Fitting a nanobody to a DJ-1/PfpI family protein

A surface rich in leucine and isoleucine poses an awkward chemical problem. Greasy side chains offer few directional cues, and any backbone groups exposed among them give up hydrogen bonds to water when they are covered. This was the kind of site presented by a DJ-1/PfpI family protein from Paenibacillus odorifer, whose sequence here may be just one domain. All structures and binding effects below were computed, not measured, and may be mistaken.

The target: MRKEVLMFLSNGYADWESGYISAELNKPESEYKVSTVALTSDNVKSMGGFTVVPDYTIDSLPAQYEMLILIGGTGWKDNSAITPVIEKCLQESVPIAAICDATTFFG

The starting nanobody: QVQLVESGGGLVQAGGSLRLSCTASGYPIINLLVAWYRQAPGKERELVAAILPNGFILYADSVKGRFTISRDNTKNTVSLQMDSLKPEDTAVYYCNANVFDLRRPRVGSFWGQGTQVTVSS

Modelled complex:
């Protein structure tokens, strides 16, 4: 059973961060699979113009997952609704990483 | 590699104040989710406060209204101002940040060495 990694995406998310991570972790030989999470079931548009249908919403997360990855982007500042998920991860020692390259956003 | 260094712990009487600092090297603190945890002898480590890259702040219920987390990006430092200290706040305080290493796709978890806070009655 592959270990599930949740990748949080919001409108304007950075394709190069999410694309690299998901491609590496979703390789056939990997222990992991990547699923996407969004605030709602609405489609999410990337900075590069791709449209993603999220696998989960913050209200429909699986019972267990290996880690939560927060992908940066132009819409990141307005994502306060994920706060309860972040708090639960911090309290339960589920690894969280925030991915943000400041040089990428200051163009 | 990211390194985190805590400072500011010490002995203080109940009702007093202390200010803890967590200084990062090797990564911009503005891009980190930084969390303070504490662990008292014989107890499990518990979350105290966290600050997200977007500036959003979380506090444990036990410290709300008494503790304030803040970030100074020019000093690459996250601070925890602890006011109205109680004996039950006695613990070793740790700062933590996790970084996803894009070159070796994995989460690296980084912890400071811990700083002792002792609140006497």
């Amino acid at each position: 059973m592959r270990k599930e990694v949740l990748m949080f995406l919001s409108n304007g998310y950075a394709d190069w961060e999410s694309g690299y991570i998901s491609a590496e972790l979703n390789k056939p030989e990997s222990e992991y699979k990547v699923s996407t999470v969004a605030l709602t079931s609405d489609n999410v548009k990337s900075m590069g113009g791709f449209t993603v249908v999220p696998d989960y919403t913050i209200d429909s997360l699986p019972a267990q997952y290996e880690m939560l990855i927060l992908i940066g982007g132009t819409g990141w500042k307005d994502n306060s609704a994920i706060t309860p998920v972040i708090e639960k991860c911090l309290q339960e020692s589920v690894p969280i990483a925030a991915i943000c390259d400041a040089t990428t956003f200051f163009g | 590699q990211v390194q985190l260094v805590e400072s500011g712990g010490g002995l203080v009487q109940a009702g007093g104040s202390l200010r803890l600092s967590c200084t990062a090297s090797g990564y911009p603190i503005i891009n980190l989710l930084v969390a303070w945890y504490r662990q008292a002898p014989g107890k499990e480590r518990e979350l105290v406060a966290a600050i997200l890259p977007n500036g959003f702040i979380l506090y444990a219920d036990s410290v709300k209204g008494r503790f304030t987390i803040s970030r100074d990006n020019t000093k690459n430092t996250v601070s925890l101002q602890m006011d109205s200290l109680k004996p039950e706040d006695t613990a070793v305080y740790y700062c933590n940040a996790n970084v996803f290493d894009l070159r070796r796709p994995r989460v690296g978890s980084f912890w400071g060495q811990g700083t002792q806070v002792t609140v006497s009655s």

Residues are numbered sequentially along each chain, not by an antibody scheme. Each step made replacements in the incumbent, the best design up to that point, and was judged against it.

1. The first step was p.Asn31Leu/p.Leu102Asp. In the binder's CDR1, Asn31 had grazed target Ala98 and Ala102, while Leu102 in CDR3 had packed against target Tyr20 and Ile21 and hydrogen-bonded to Tyr20 through its backbone. The model expected binding to fall steeply, and the starting design stayed. No reliable pose emerged. Pressing a carboxylate against nonpolar helix residues was a plausible cost, though the two replacements could not be separated.

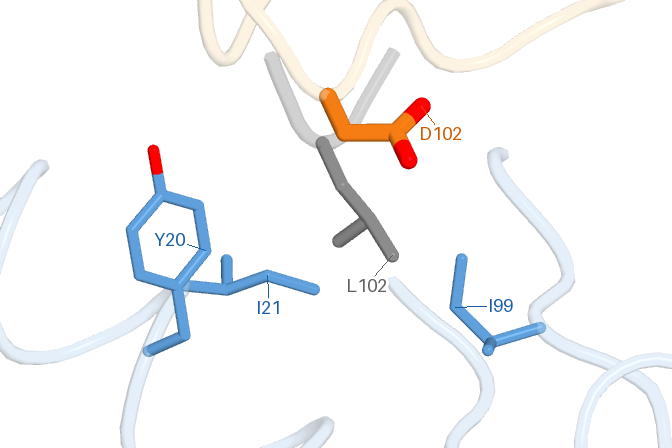
Binder p.Leu102Asp near target Tyr20, Ile21 and Ile99, with the old side chain gray, the new one orange and target residues blue. The close-ups each come from a single predicted structure, whose polar contacts are dashed; the description keeps to bonds found in a majority of the models.

2. The replacement p.Leu58Arg changed a CDR2 residue that had rested on Thr83, Ile86 and Glu87 of a target helix. Much predicted affinity was lost, and the replacement was dropped. The model could not place the binder with confidence. Although Glu87 might have offered arginine a salt bridge, the position probably depended more on leucine's compact, nonpolar fit.

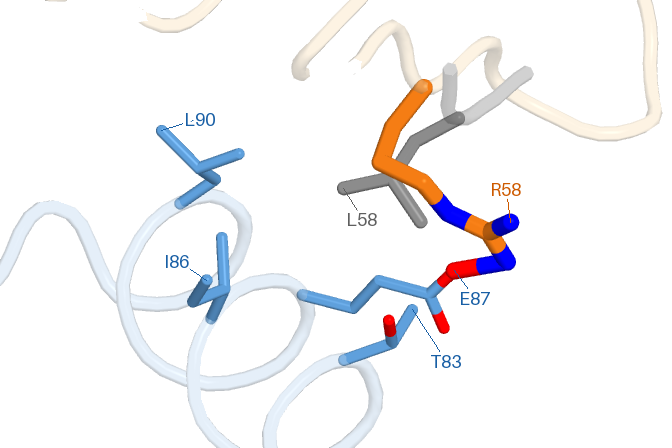
Binder p.Leu58Arg beside target Thr83, Ile86, Glu87 and Leu90.

3. Next came p.Leu33Gly/p.Leu52Phe/p.Phe100Ser. Binder Leu33 had packed on target Ile96, Leu52 had brushed target Ile86, and Phe100 had lain against target Ile21, Ile69 and Ile99. The variant's predicted affinity decreased sharply, so the incumbent remained. With no dependable pose to inspect, the likeliest explanation was that glycine and serine left hydrophobic surface uncovered, although crowding by the new phenylalanine was also possible.

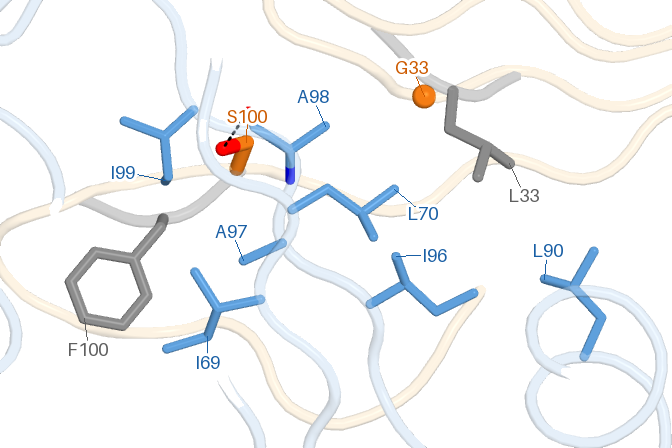
Binder p.Phe100Ser and p.Leu33Gly among target residues including Ile69, Leu90, Ile96 and Ile99.

4. In p.Phe56Leu/p.Leu102Met, the binder gave up a CDR2 ring that had touched target Ser80 and the CDR3 leucine on target Tyr20 and Ile21. The model expected binding to rise, and this pair became the incumbent. Binder Leu56 only skimmed target Thr83. Met102 kept its predecessor's contacts and also reached target Glu17 and Phe105. Methionine's long, flexible chain may have followed the surface better, but neither replacement was tested alone.

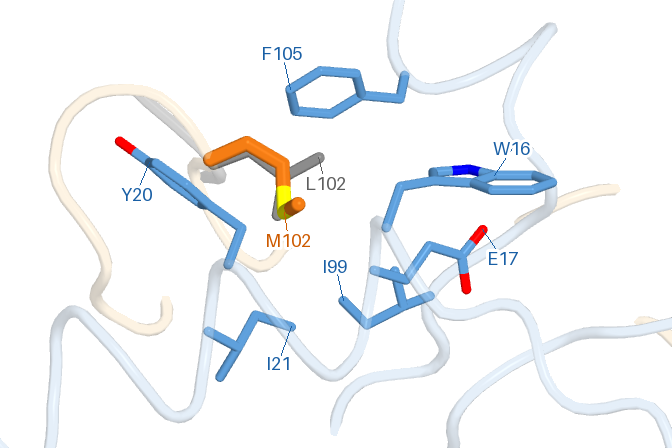
Binder p.Leu102Met near target Glu17, Tyr20, Ile21 and Phe105.

5. The replacement p.Asn98Gln lengthened a CDR3 side chain that had hydrogen-bonded to the backbone of target Ile96. Considerable affinity was gained in the prediction, and the replacement was carried forward. Gln98 made the same bond, but other contacts shifted. Binder Leu47, Leu52 and Leu58 picked up target Glu87, Ala98 and Leu90, respectively, while the losses included binder Met102's backbone bond to target Tyr20. The extra methylene may have let the nanobody settle differently, though the contacts did not explain so large an effect.

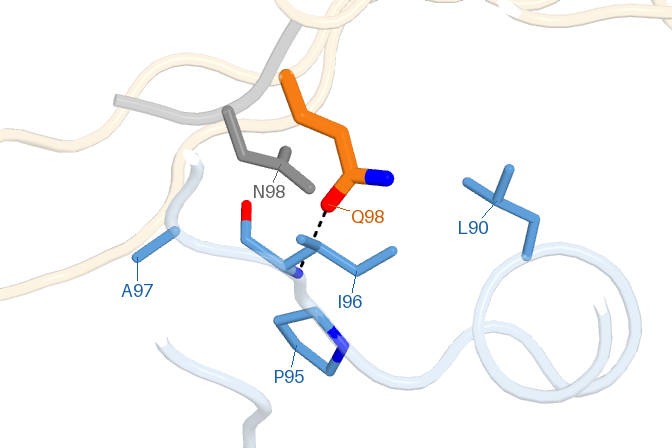
Binder p.Asn98Gln beside target Leu90, Pro95, Ile96 and Ala97.

6. With p.Leu58Tyr, a ring replaced the binder leucine now packed on target Thr83, Ile86 and Leu90. The variant's modelled affinity decreased, and leucine was retained. Tyr58 touched and hydrogen-bonded to target Glu87 but left the old partners behind, and binder Tyr37 lost its packing on target Leu90. A polar bond was apparently poor compensation for a close nonpolar fit, consistent with the arginine result.

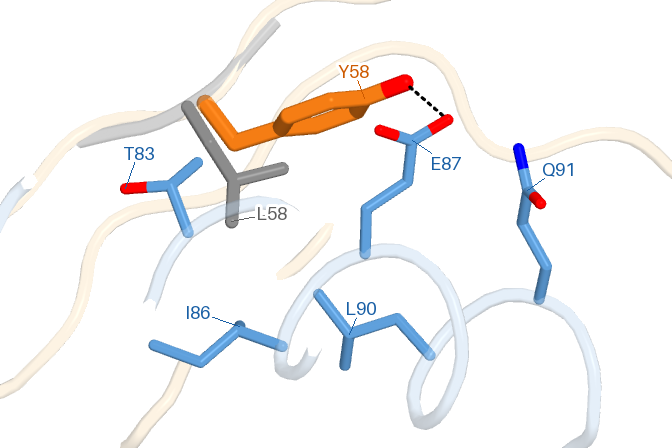
Binder p.Leu58Tyr alongside target Thr83, Ile86, Glu87 and Leu90.

7. This step combined p.Leu58Gly/p.Phe100Asn/p.Arg106His. Binder Leu58 had covered the same helical patch, Phe100 had packed on target Ile21, Ala97 and Ile99, and Arg106 had lacked a steady partner. The model expected binding to fall a long way, and none of the three was kept. It found no convincing pose. Stripping two hydrophobic contact residues was the probable cause, with their individual shares unknown.

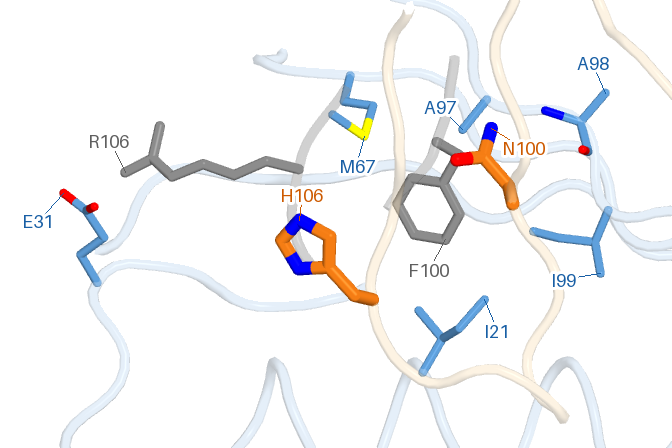
Binder p.Phe100Asn and p.Arg106His with target residues including Ile21, Met67, Ala97 and Ile99.

8. The pair p.Asn31Arg/p.Asp101Ser altered two binder residues that had no persistent target contact in the incumbent. Predicted affinity was neither appreciably gained nor lost, and the incumbent stood. Arg31 just reached target Thr103, and Ser101 found no steady partner. Both positions were probably exposed enough for water to accommodate the changes in charge.

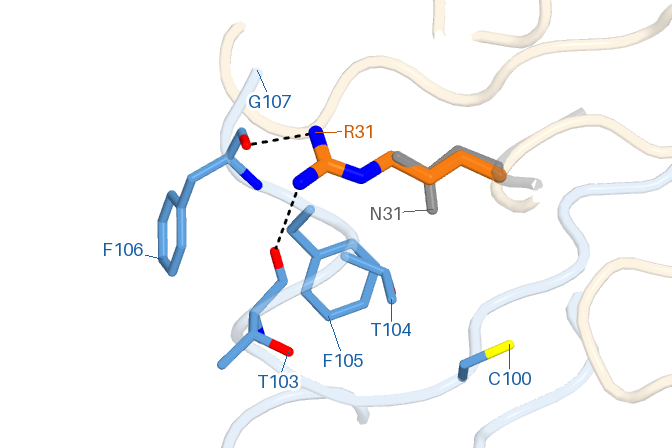
Binder p.Asn31Arg near target Cys100, Thr103, Thr104 and Phe105.

9. Then p.Asn31Arg was tried alone, again replacing an asparagine without a lasting contact. The variant's predicted affinity was roughly maintained, and asparagine stayed. Arg31 packed on target Cys100, but binder Pro53 lost its contact with that residue, and binder Leu52 came off target Ala98. The new contact seemed to be an exchange with no net benefit.

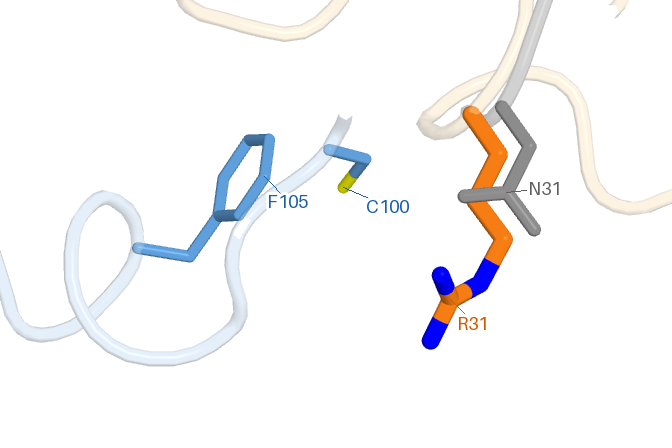
Binder p.Asn31Arg beside target Cys100 and Phe105.

10. The replacement p.Gln98Met removed the binder amide that had bonded to the backbone of target Ile96. The model expected binding to fall, so glutamine remained. Met98 packed on target Leu90 instead, and binder Phe100 traded target Ala97 for Ile69. Methionine could not supply the hydrogen bond, and its new packing apparently failed to make up for leaving the Ile96 strand.

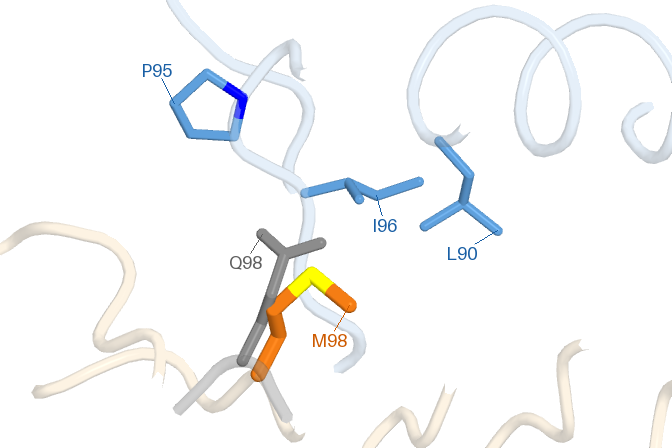
Binder p.Gln98Met near target Leu90, Pro95 and Ile96.

11. The set p.Leu58Tyr/p.Gln98His/p.Met102Leu changed the binder's contacts with the target helix around Ile86, the backbone of Ile96, and the Tyr20 and Ile21 patch. A great deal of predicted affinity was lost, and the set was discarded. No trustworthy pose was found. Tyr58 had already been unfavorable alone, and the rigid histidine or the return to leucine may have compounded the problem.

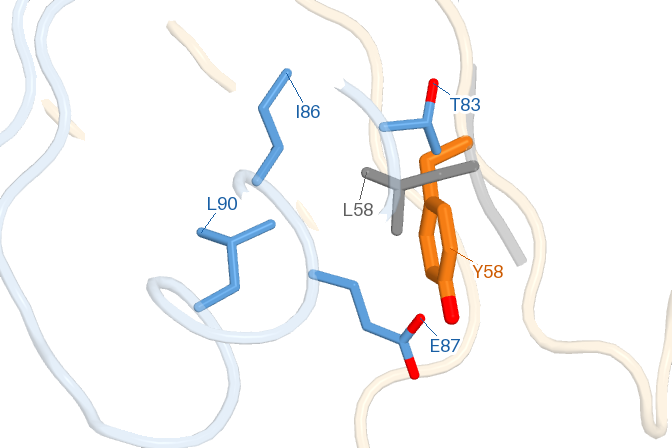
Binder p.Leu58Tyr against target Thr83, Ile86, Glu87 and Leu90.

12. In p.Leu33Tyr/p.Leu56Val, one binder leucine had packed on target Leu90 and Ile96, while the other had only brushed target Asn79, Ile82, Thr83 and Ile86. The variant's computed affinity decreased greatly, leaving the incumbent in place. The model did not settle on a pose. Tyrosine may have been too bulky for the space by Leu90 and Ile96, though a contribution from valine could not be excluded.

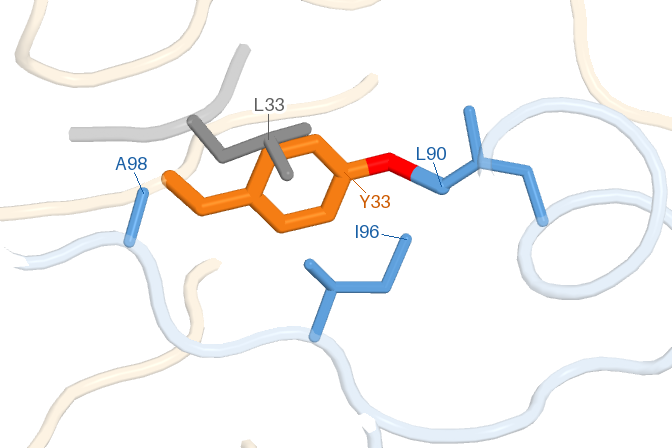
Binder p.Leu33Tyr beside target Leu90, Ile96 and Ala98.

13. The next combination was p.Asn54Tyr/p.Gln98Leu/p.Pro105Phe. Binder Asn54 had grazed target Trp76, Gln98 had bonded to the backbone of target Ile96, and Pro105 had rested on target Glu24 and Leu25. The model expected binding to rise, and all three entered the incumbent. Tyr54 hydrogen-bonded to the backbone of target Leu70, Gly72 and Ile99, packing against these as well as Trp76 and Ala98. Tyrosine suited such a spot, with a ring to cover nonpolar surface and a hydroxyl to satisfy backbone groups. Binder Phe105 added target Tyr20 to proline's contacts, and Leu98 packed on target Ile96, which methionine had not done. The hydrogen bond at binder position 98 was thus dispensable in this company, but no single replacement could be credited with the gain.

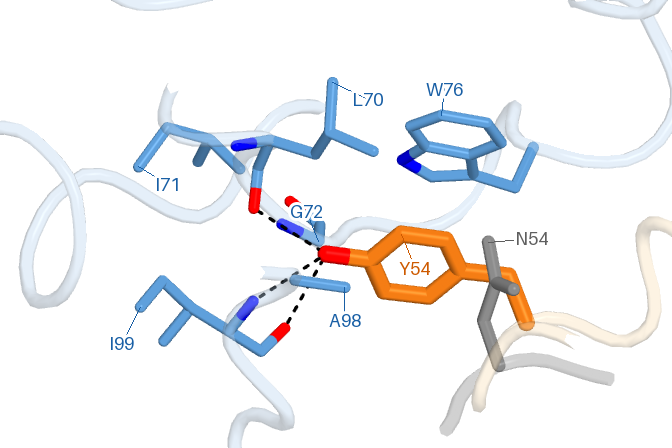
Binder p.Asn54Tyr among target Leu70, Gly72, Trp76, Ala98 and Ile99.

14. The replacement p.Val107Leu enlarged a CDR3 residue lying on target Pro95, Ile96 and Ala97. Affinity was lost in the prediction, and valine was kept. Leu107 touched the same residues, but in CDR1, binder Tyr27 lost target Phe105 and Asn31 lost its packing and hydrogen bond with target Thr103. The extra bulk may have nudged the nanobody enough to loosen contacts elsewhere.

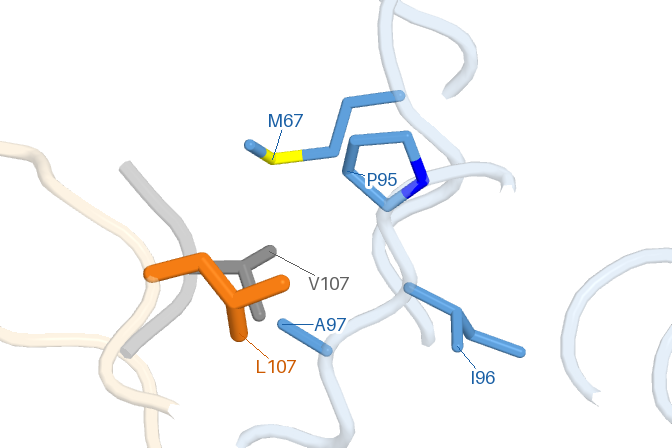
Binder p.Val107Leu near target Met67, Pro95, Ile96 and Ala97.

15. With p.Phe100Trp, a larger ring replaced the binder phenylalanine packed against target Ile21, Met67, Ile69 and Ile99. The variant's predicted affinity was essentially maintained, and the incumbent did not change. Trp100 preserved those contacts and added target Ala97. The hydrophobic patch seemed to have room for either aromatic, with little left to gain from size.

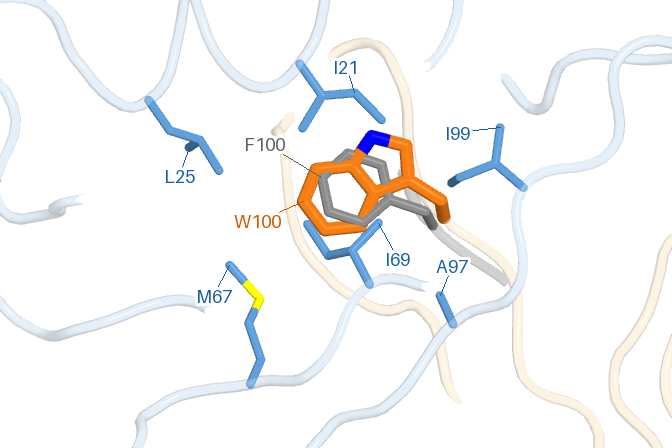
Binder p.Phe100Trp among target Ile21, Met67, Ile69, Ala97 and Ile99.

16. The replacement p.Pro53Tyr changed a CDR2 residue that had sat on target Ala98. The model expected binding to fall markedly, and proline stayed. Tyr53 packed on target Cys100 instead. Binder Leu33 and Leu47 regained contacts, but Tyr27 lost target Thr104 and Phe105, and Asn31 lost its hydrogen bond to target Thr103. The large ring may have displaced CDR1, and removing proline may also have loosened CDR2.

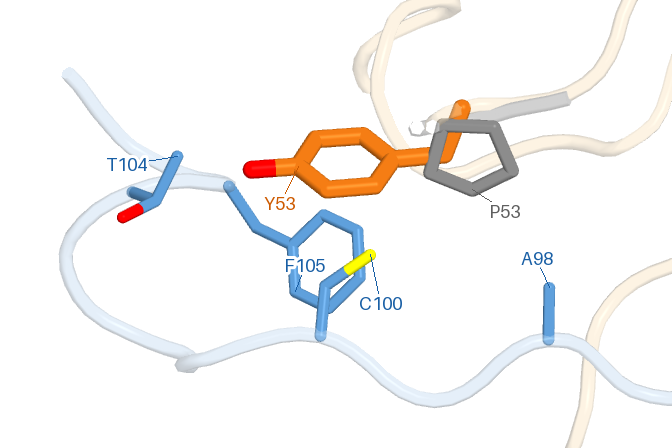
Binder p.Pro53Tyr near target Ala98, Cys100, Thr104 and Phe105.

The best design overall came from step 13 and differed from the start by p.Asn54Tyr/p.Phe56Leu/p.Asn98Leu/p.Leu102Met/p.Pro105Phe. Its interface was modelled with confidence, and its predicted binding was far better than the starting nanobody's.

The final nanobody: QVQLVESGGGLVQAGGSLRLSCTASGYPIINLLVAWYRQAPGKERELVAAILPYGLILYADSVKGRFTISRDNTKNTVSLQMDSLKPEDTAVYYCNALVFDMRRFRVGSFWGQGTQVTVSS

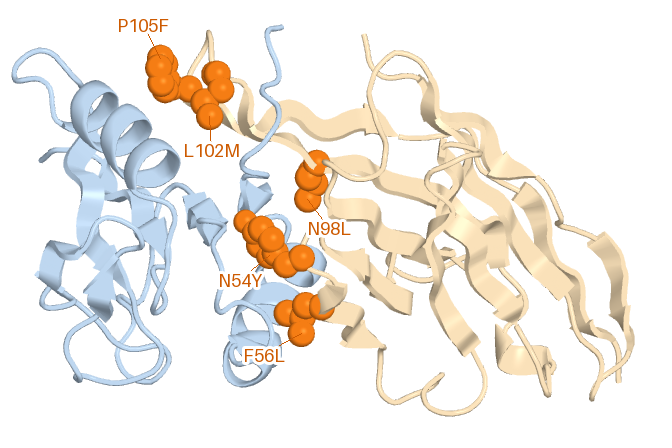
The whole final complex, with the target pale blue, the binder pale orange and the side chains that differ from the start as orange spheres.

For this target, the predictions favored well-fitted hydrophobic side chains supported by hydrogen bonds to exposed backbone. That meant an aromatic at binder position 100 over target Ile21, Ile69 and Ile99, leucine at binder 58 on the helix around target Ile86, and leucine at binder 33 by target Leu90. Binder position 98 did well with glutamine bonding to target Ile96 or, in combination, leucine packing on it. Binder Tyr54 near target Trp76, and binder Met102 and Phe105 by target Tyr20, were favored as parts of combinations.

The predictions argued against arginine or tyrosine at binder position 58, methionine at 98, and enlarging the binder's Pro53 or Val107. Combinations that put small or polar residues on the hydrophobic patches also fared badly. An added contact was no guarantee of better predicted binding, particularly when it came at the expense of contacts elsewhere.